# Side-chain swaps in a nanobody against tRNA-intron lyase

The target is tRNA-intron lyase from Hepatospora eriocheir.

Target sequence: MIDKQNSLKLVKDWIKSNNLYYTDGIKYGMDLLLYLDDPDKVHSTYGLIIYNEQITYEYLIALQRVCASCKKVLLIVKVGENEELEFLSVKRFNNL

Starting nanobody sequence: QVQLVESGGGLVQAGGSLRLSCAASGNISRILSMGWYRQTPGSQRELVATIAIRSDNTAGNTNYVDSVKGRFTISGDNAKNTVYLQMSSLKPEDTAVYYCNLLSEEEEDYDLYEYWGQGTQVTVSS

Folding the sequences together gives this model.
Amino acid sequence: MIDKQNSLKLVKDWIKSNNLYYTDGIKYGMDLLLYLDDPDKVHSTYGLIIYNEQITYEYLIALQRVCASCKKVLLIVKVGENEELEFLSVKRFNNL
Amino acid sequence: QVQLVESGGGLVQAGGSLRLSCAASGNISRILSMGWYRQTPGSQRELVATIAIRSDNTAGNTNYVDSVKGRFTISGDNAKNTVYLQMSSLKPEDTAVYYCNLLSEEEEDYDLYEYWGQGTQVTVSS
């Protein structure tokens, strides 16, 4: 079982390896804000949350509303036991 | 819907060169990044080189693993949705399956999708 601190490091590394950018998302209830360009030049495109089994459907709906109000997309990242990342939209998550 | 086809792998002697190509086909809304990763049996897939694609379709920043800096060069032909990896001064430890990787943004929902090629074997003999 991989802990949240290690999962966060894996996600940050993945963002950097793709030449993307992130900042702390705590003010929005997110783990990260993801940017497709330099944060000094653009607004973030995604609010990112790392999946865990304690996240309720009601909590995700609340996060979705926050993202919608700020014109962001909610992105859910699942970190597998082999440290592989799976990116789930709210649509794909609801169908699991 | 998106397919990545690698080519250019093969057997080469240490000190030699190879050029890998990866062509993306299918309905791709917006490419954010392309690149290569490599894997040996029993190990995790590791980053080799990536190149960002800017919103105006020009090449952006590159990223390399330290062990290939100065020997490998990544470049793109954005008109053909193709990325290249020029490998020179090859060493036996570069032997691996090289996988093309593409990160895209979906036009309708803005979700991110990651695609992988089937891989091409590079074998460097001493």
């Amino acid at each position: 079982m991989i802990d949240k601190q290690n999962s966060l490091k894996l996600v940050k590394d993945w963002i950097k390896s793709n030449n993307l950018y992130y900042t702390d998302g705590i003010k929005y209830g997110m783990d990260l804000l993801l940017y497709l360009d330099d944060p000094d030049k653009v607004h973030s495109t995604y609010g990112l949350i790392i999946y865990n089994e304690q996240i309720t459907y009601e909590y995700l709906i609340a996060l979705q509303r926050v993202c919608a109000s700020c014109k962001k997309v909610l992105l859910i990242v699942k970190v597998g036991e082999n440290e592989e990342l799976e990116f789930l939209s709210v649509k794909r998550f609801n169908n699991l | 819907q998106v397919q990545l086809v690698e080519s250019g792998g093969g057997l080469v002697q240490a000190g030699g060169s190879l050029r890998l190509s990866c062509a993306a086909s299918g309905n791709i809304s917006r490419i954010l990044s392309m690149g290569w990763y490599r894997q040996t049996p029993g190990s995790q897939r590791e980053l080799v080189a990536t190149i960002a694609i800017r919103s105006d379709n020009t090449a952006g920043n590159t990223n390399y693993v330290d062990s290939v800096k100065g020997r490998f060069t990544i470049s793109g032909d954005n008109a053909k949705n193709t990325v290249y990896l020029q490998m020179s001064s090859l060493k036996p430890e570069d032997t691996a399956v090289y996988y093309c990787n593409l990160l895209s943004e979906e036009e309708e929902d803005y979700d991110l999708y990651e695609y992988w090629g089937q891989g091409t074997q590079v074998t460097v003999s001493s």

Every structure and every effect on binding here is a computer prediction, not a measurement.

## Candidate 1: N57Y+E105Q

In the starting binder, the first baseline, N57 in the CDR2 loop has no steady target contact, and E105 in CDR3 hydrogen-bonds to target Y46. With N57Y+E105Q, would the binder be expected to hold on more firmly?

Prediction: Yes, far more firmly. This becomes the baseline.

Q105 keeps the hydrogen bond without the negative charge, while Y57 finds no steady partner. Binder Y110 gains packing against target T45 and Y46, although binder N61 loses its bond to target N19 and binder D111 its packing on target S89. A neutral amide may suit this partly aromatic patch, but neither swap can be credited alone.

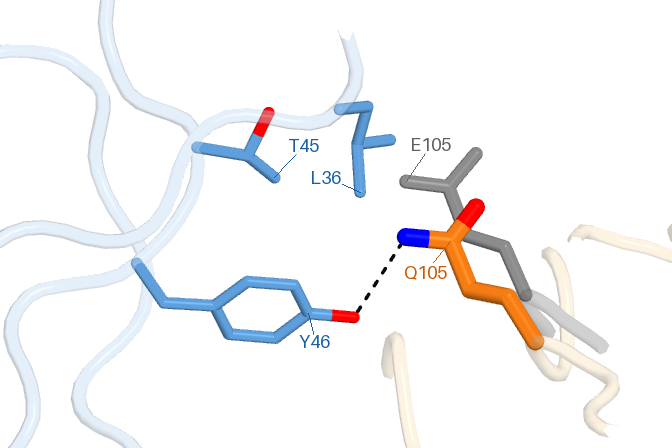
E105Q beside target L36, T45 and Y46, with the old side chain gray, the new one orange and target residues blue. In every panel, a dashed line is a polar contact in that particular model; a bond that most other predictions lack is treated as absent in the text.

## Candidate 2: T50H+A52V

In CDR2, binder T50 rests against target S17 and hydrogen-bonds to its backbone and to target N19, which binder A52 grazes. What happens to binding with T50H+A52V?

Prediction: Binding decreases sharply. The baseline stays.

The candidate cannot be placed reliably on the target, so its contacts are unknown. Both side chains grow, which may crowd a site that threonine fits closely.

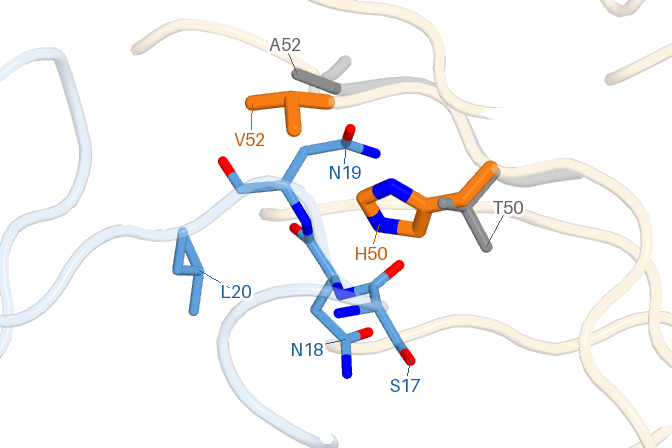
T50H+A52V laid onto the baseline pose, near target S17, N18, N19 and L20.

## Candidate 3: T50Y+I51N+D109E

Binder T50 bonds to target S17 and N19, and its neighbor I51 brushes the latter. In CDR3, D109 lightly touches target V73, S89 and K91. Which should bind more strongly, T50Y+I51N+D109E or the baseline?

Prediction: The baseline, by a wide margin, and it is kept.

No dependable pose emerges. A tyrosine ring probably cannot put its hydroxyl where threonine does, though the other swaps may also contribute.

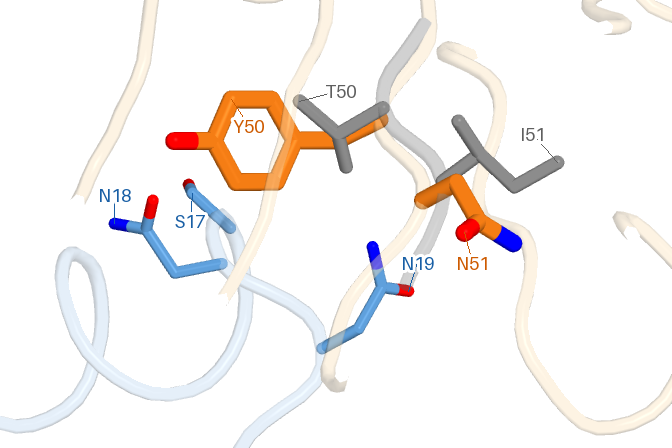
T50Y+I51N overlaid on the baseline pose, with target S17, N18 and N19.

## Candidate 4: A52N+Y110L

Binder A52 grazes target N19. In CDR3, Y110 lies against target T45, Y46 and V73, with a backbone hydrogen bond to Y46. Would A52N+Y110L outcompete the baseline?

Prediction: Plausibly not; they look evenly matched. The baseline stays.

N52 remains a marginal contact. L110 keeps the backbone bond and the packing on target Y46 and V73, while binder L112 and Y113 gain contacts with target R92. Leucine seems to supply much of the nonpolar surface that tyrosine offers.

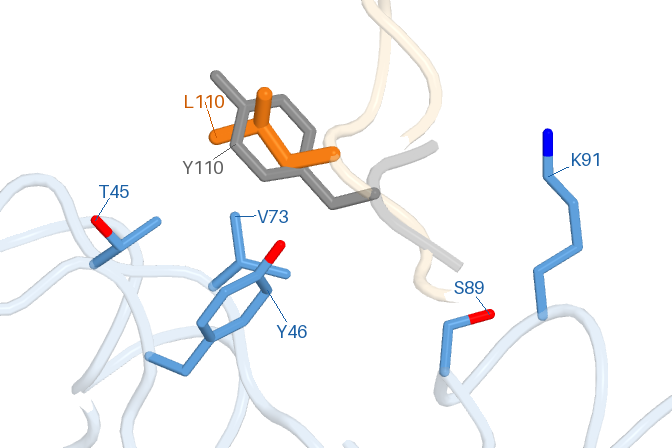
Y110L among target T45, Y46, V73, S89 and K91.

## Candidate 5: R30K+T50D

Binder R30, in CDR1, just reaches target L36, while binder T50 bonds to target N19 and the S17 backbone. How would binding shift with R30K+T50D?

Prediction: It would likely weaken greatly. Neither swap is kept.

The candidate has no trustworthy pose. R30K conserves charge at a marginal contact, making T50D the likelier cause: aspartate adds a charge and lacks threonine's hydrogen-bond donor.

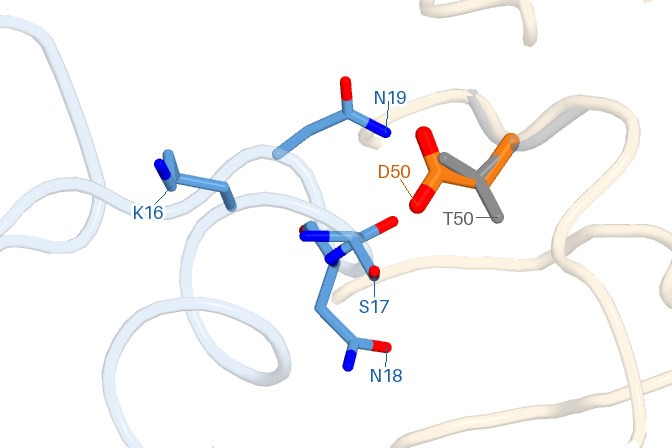
T50D placed on the baseline pose, beside target K16, S17, N18 and N19.

## Candidate 6: D111G+E114Q

In CDR3, D111 hydrogen-bonds to target S89, and E114 to target W14. Would one anticipate D111G+E114Q binding less well than the baseline?

Prediction: Yes, weaker binding is anticipated. The baseline stands.

Q114 keeps its bond and also packs against target W14. G111 has no steady contact, and binder Y110 loses its packing on target T45 and Y46. This pair of swaps may loosen the loop's seating, though neither is tested alone.

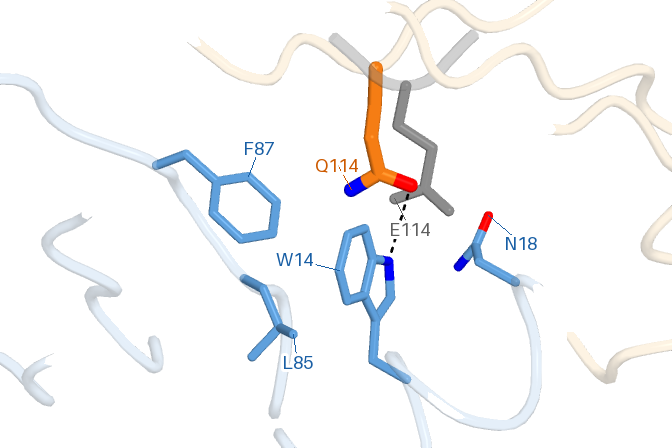
E114Q with target W14, N18, L85 and F87.

## Candidate 7: S33N+D109T+D111G

Binder S33, in CDR1, rests on target N18. Binder D109 skims target V73, S89 and K91, and binder D111 bonds to that same S89. Would S33N+D109T+D111G give a firmer modelled hold?

Prediction: Yes, a firmer one. This becomes the baseline.

N33 keeps the packing and adds a hydrogen bond to target N19, although binder T50 no longer packs on target S17. T109 and G111 both make backbone hydrogen bonds to target S89. The longer amide and a less acidic loop may each help the fit. G111 has no such bond in candidate 6, so its role seems to depend on the accompanying swaps.

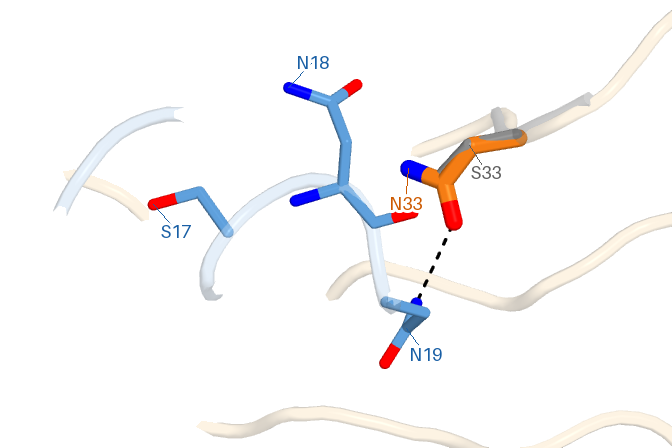
S33N beside target S17, N18 and N19.

## Candidate 8: L103V+T109I+L112F

In CDR3, L103 sits against target W14 and N18, T109 makes a backbone bond to target S89, and L112 rests on target Y46 and L75. What does introducing L103V+T109I+L112F do to binding?

Prediction: Binding decreases steeply. The baseline stays.

V103 loses target N18, while I109 keeps its bond and touches target K91. F112 spreads across target W14, L34, L36, Y46, L75 and F87, but binder Y110 loses its hold on target T45 and Y46. The bulky ring may displace the loop, so a wider reach for one residue need not improve the whole interface.

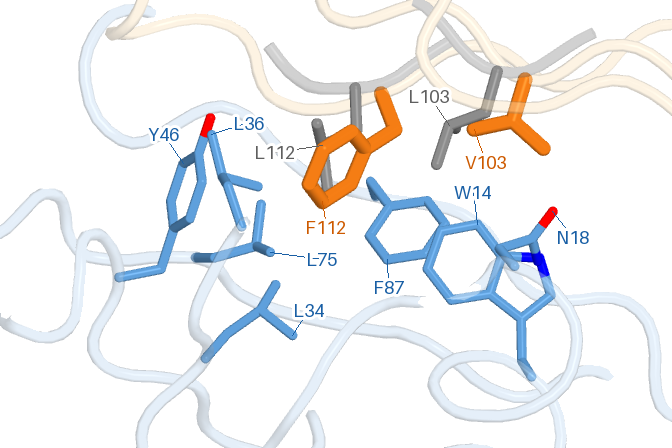
L103V+L112F among target W14, N18, L34, L36, Y46, L75 and F87.

## Candidate 9: R30L+E108W

Binder R30 grazes target L36, and E108 in CDR3 makes a backbone hydrogen bond to target K91. Which ranks as the stronger binder, R30L+E108W or the baseline?

Prediction: The baseline binds far more strongly and is retained.

No reliable pose is found, and the old contacts do not readily explain the drop. Replacing charged side chains with hydrophobic ones may be costly where there is little to pack against.

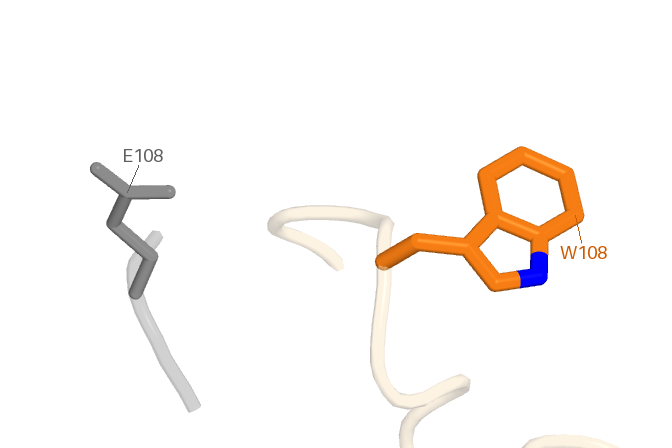
E108W laid onto the baseline pose, with no target residue close enough to draw.

## Candidate 10: R54N+L103I

Binder R54, in CDR2, hydrogen-bonds to the backbone of target L36, and binder L103 packs against target W14 and N18. Would R54N+L103I beat the baseline in a competition for the target?

Prediction: No, plausibly it would lose. The baseline stays.

I103 keeps both partners, but N54 has no steady contact. Asparagine is probably too short to span the gap that arginine bridges, and isoleucine's different branching may also matter.

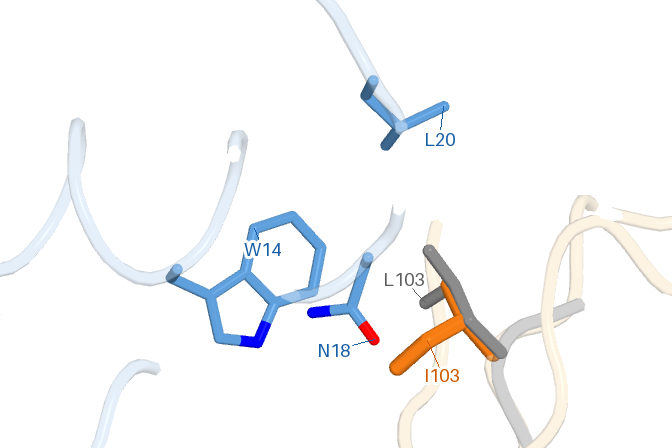
L103I next to target W14, N18 and L20.

## Candidate 11: Q105M+Y110S

Binder Q105 hydrogen-bonds to target Y46. Binder Y110 covers target T45, Y46, V73 and K91 and makes a backbone bond to Y46. Which way would Q105M+Y110S move binding?

Prediction: It would likely weaken a great deal. The baseline is unchanged.

M105 trades the hydrogen bond for packing on target L36. S110 retains only its backbone bond and contact with target V73, and binder E108, T109 and G111 lose their backbone bonds. The old side chains may brace the whole loop.

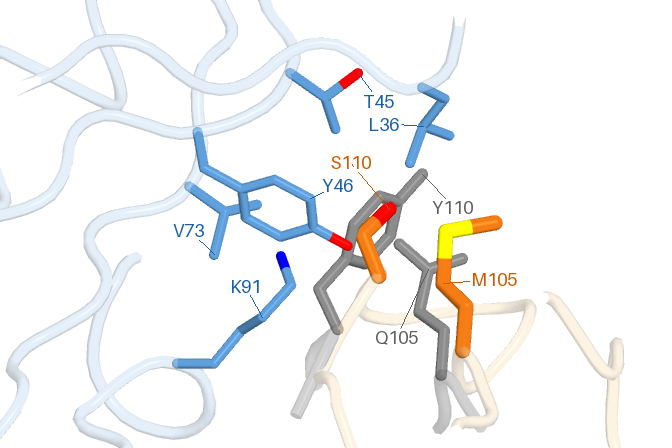
Q105M+Y110S with target L36, T45, Y46, V73 and K91.

## Candidate 12: A52G+Y57N+E114Q

Binder A52 rests on target N19, binder Y57 has no steady partner, and binder E114 bonds to target W14. Should one anticipate poorer binding from A52G+Y57N+E114Q?

Prediction: No, comparable binding is anticipated. The baseline stays.

G52 only brushes target N19, while Q114 bonds to target W14 and N18. Unless the effects cancel, neither the ring at binder position 57 nor the charge at 114 seems essential.

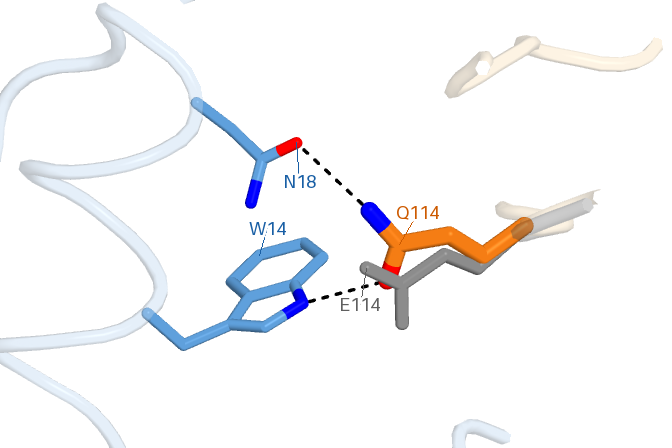
E114Q beside target W14 and N18.

## Candidate 13: Y57W+L103M

Binder Y57 makes no lasting contact, and binder L103 lies against target W14 and N18. Would Y57W+L103M be expected to grip the target more firmly?

Prediction: No, less firmly. Neither swap is kept.

W57 reaches target D37, and M103 adds target L20 to the old partners. These gains do not explain the result, though flexible methionine may fit less snugly than leucine.

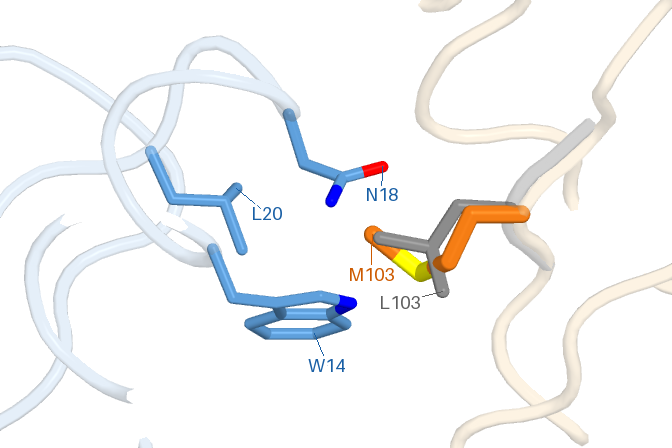
L103M near target W14, N18 and L20.

## Candidate 14: I51L+R54L+T109V

Binder I51 grazes target N19, binder R54 bonds to the target's L36 backbone, and binder T109 makes a backbone bond to target S89. What becomes of binding with I51L+R54L+T109V?

Prediction: Binding decreases greatly. The baseline holds.

The pose is too uncertain to read. Leucine cannot make arginine's side-chain hydrogen bond, a plausible cost that agrees with candidate 10, but the other swaps may share the blame.

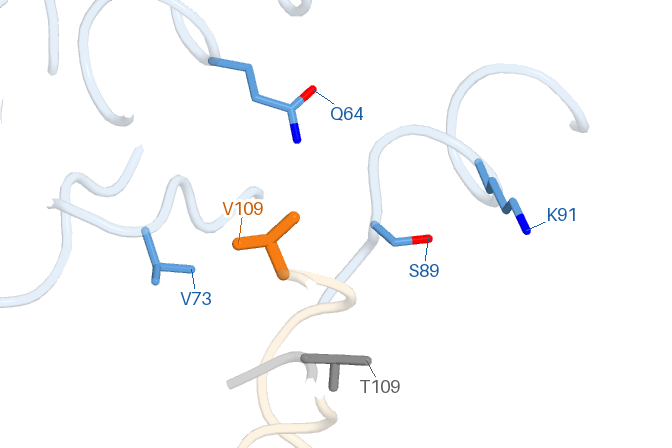
T109V with target Q64, V73, S89 and K91.

## Candidate 15: I51R+E108K+Y110T

Binder I51 skims target N19, and binder E108 makes a backbone bond to target K91. Binder Y110 spans target T45, Y46, V73 and K91. How does I51R+E108K+Y110T rank against the baseline?

Prediction: The baseline binds more strongly and stays.

R51 remains marginal, K108 has no steady contact, and binder G111 loses its bond to target S89. T110 keeps the backbone bond to target Y46 but packs only on V73. The smaller side chain may support the loop poorly, and the new lysine may be unwelcome near target K91.

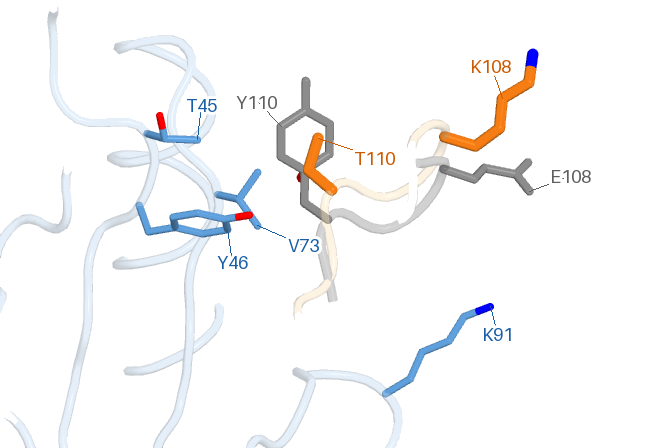
E108K+Y110T with target T45, Y46, V73 and K91.

## Candidate 16: L103S+L112D

Binder L103 contacts target W14 and N18, and binder L112 contacts target Y46 and L75. Would L103S+L112D outcompete the baseline?

Prediction: No, plausibly it would lose heavily. The baseline remains.

No convincing pose appears. Serine and aspartate probably cover these largely nonpolar patches poorly, and burying a charge is costly.

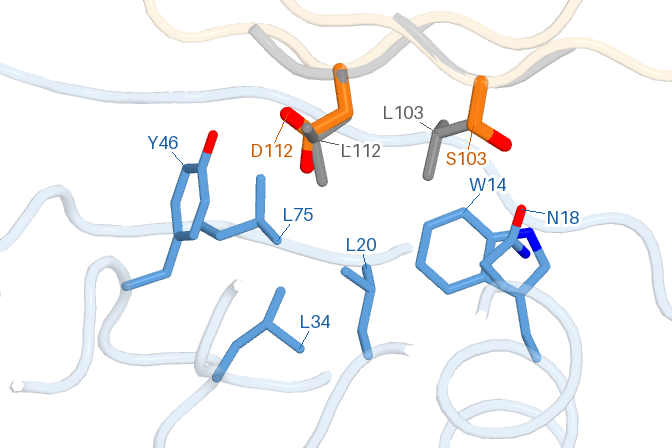
L103S+L112D overlaid on the baseline pose, among target W14, N18, L20, L34, Y46 and L75.

## Candidate 17: N33G+Y57R

Binder N33 rests on target N18 and hydrogen-bonds to target N19, while binder Y57 has no steady contact. How would binding respond to N33G+Y57R?

Prediction: It would likely weaken sharply. The baseline stays.

Neither new residue holds a contact, the pose shifts, and binder E108 and G111 lose their backbone bonds to target K91 and S89. N33 may help align the whole nanobody, though the added charge at position 57 could also matter.

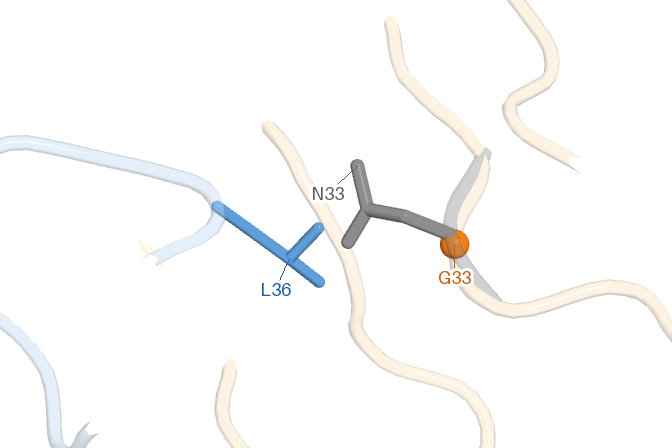
N33G with target L36, the baseline binder laid onto the candidate's pose.

## The resulting design

The best design is candidate 7, which carries S33N+N57Y+E105Q+D109T+D111G and is predicted to bind far better than the start.

Final sequence: QVQLVESGGGLVQAGGSLRLSCAASGNISRILNMGWYRQTPGSQRELVATIAIRSDYTAGNTNYVDSVKGRFTISGDNAKNTVYLQMSSLKPEDTAVYYCNLLSQEEETYGLYEYWGQGTQVTVSS

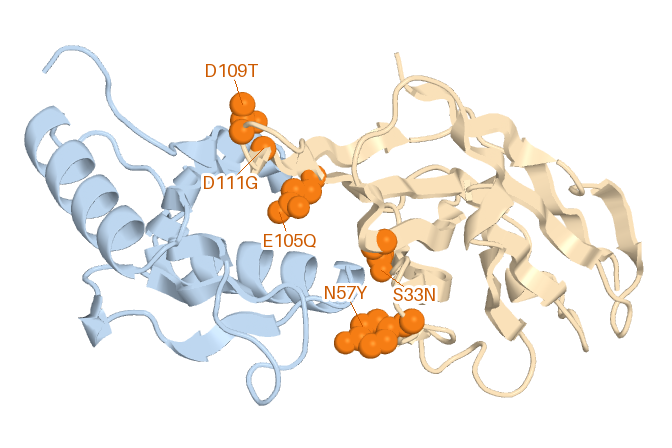
The final complex, with the target pale blue, the binder pale orange and side chains that differ from the start as orange spheres.

## What this target wants

Because swaps come in groups, preferences at single positions are inferences. Around target S17, N18 and N19, the predictions favor compact hydrogen-bonding side chains: asparagine at binder position 33 and threonine at 50. They also favor a long donor, arginine, at 54 to reach the target's L36 backbone.

In CDR3, they favor leucine at 103 against target W14 and at 112 against target Y46 and L75, glutamine at 105, and a sizable packing side chain at 110, with tyrosine and leucine looking comparable. Binder E108, T109 and G111 support backbone bonds to target K91 and S89, and either glutamate or glutamine at 114 can bond to target W14.

The predictions disfavor bulk or charge at binder position 50, small polar residues at 110, replacement of either leucine at 103 or 112, and added contacts that come at the expense of the loop's existing hydrogen bonds.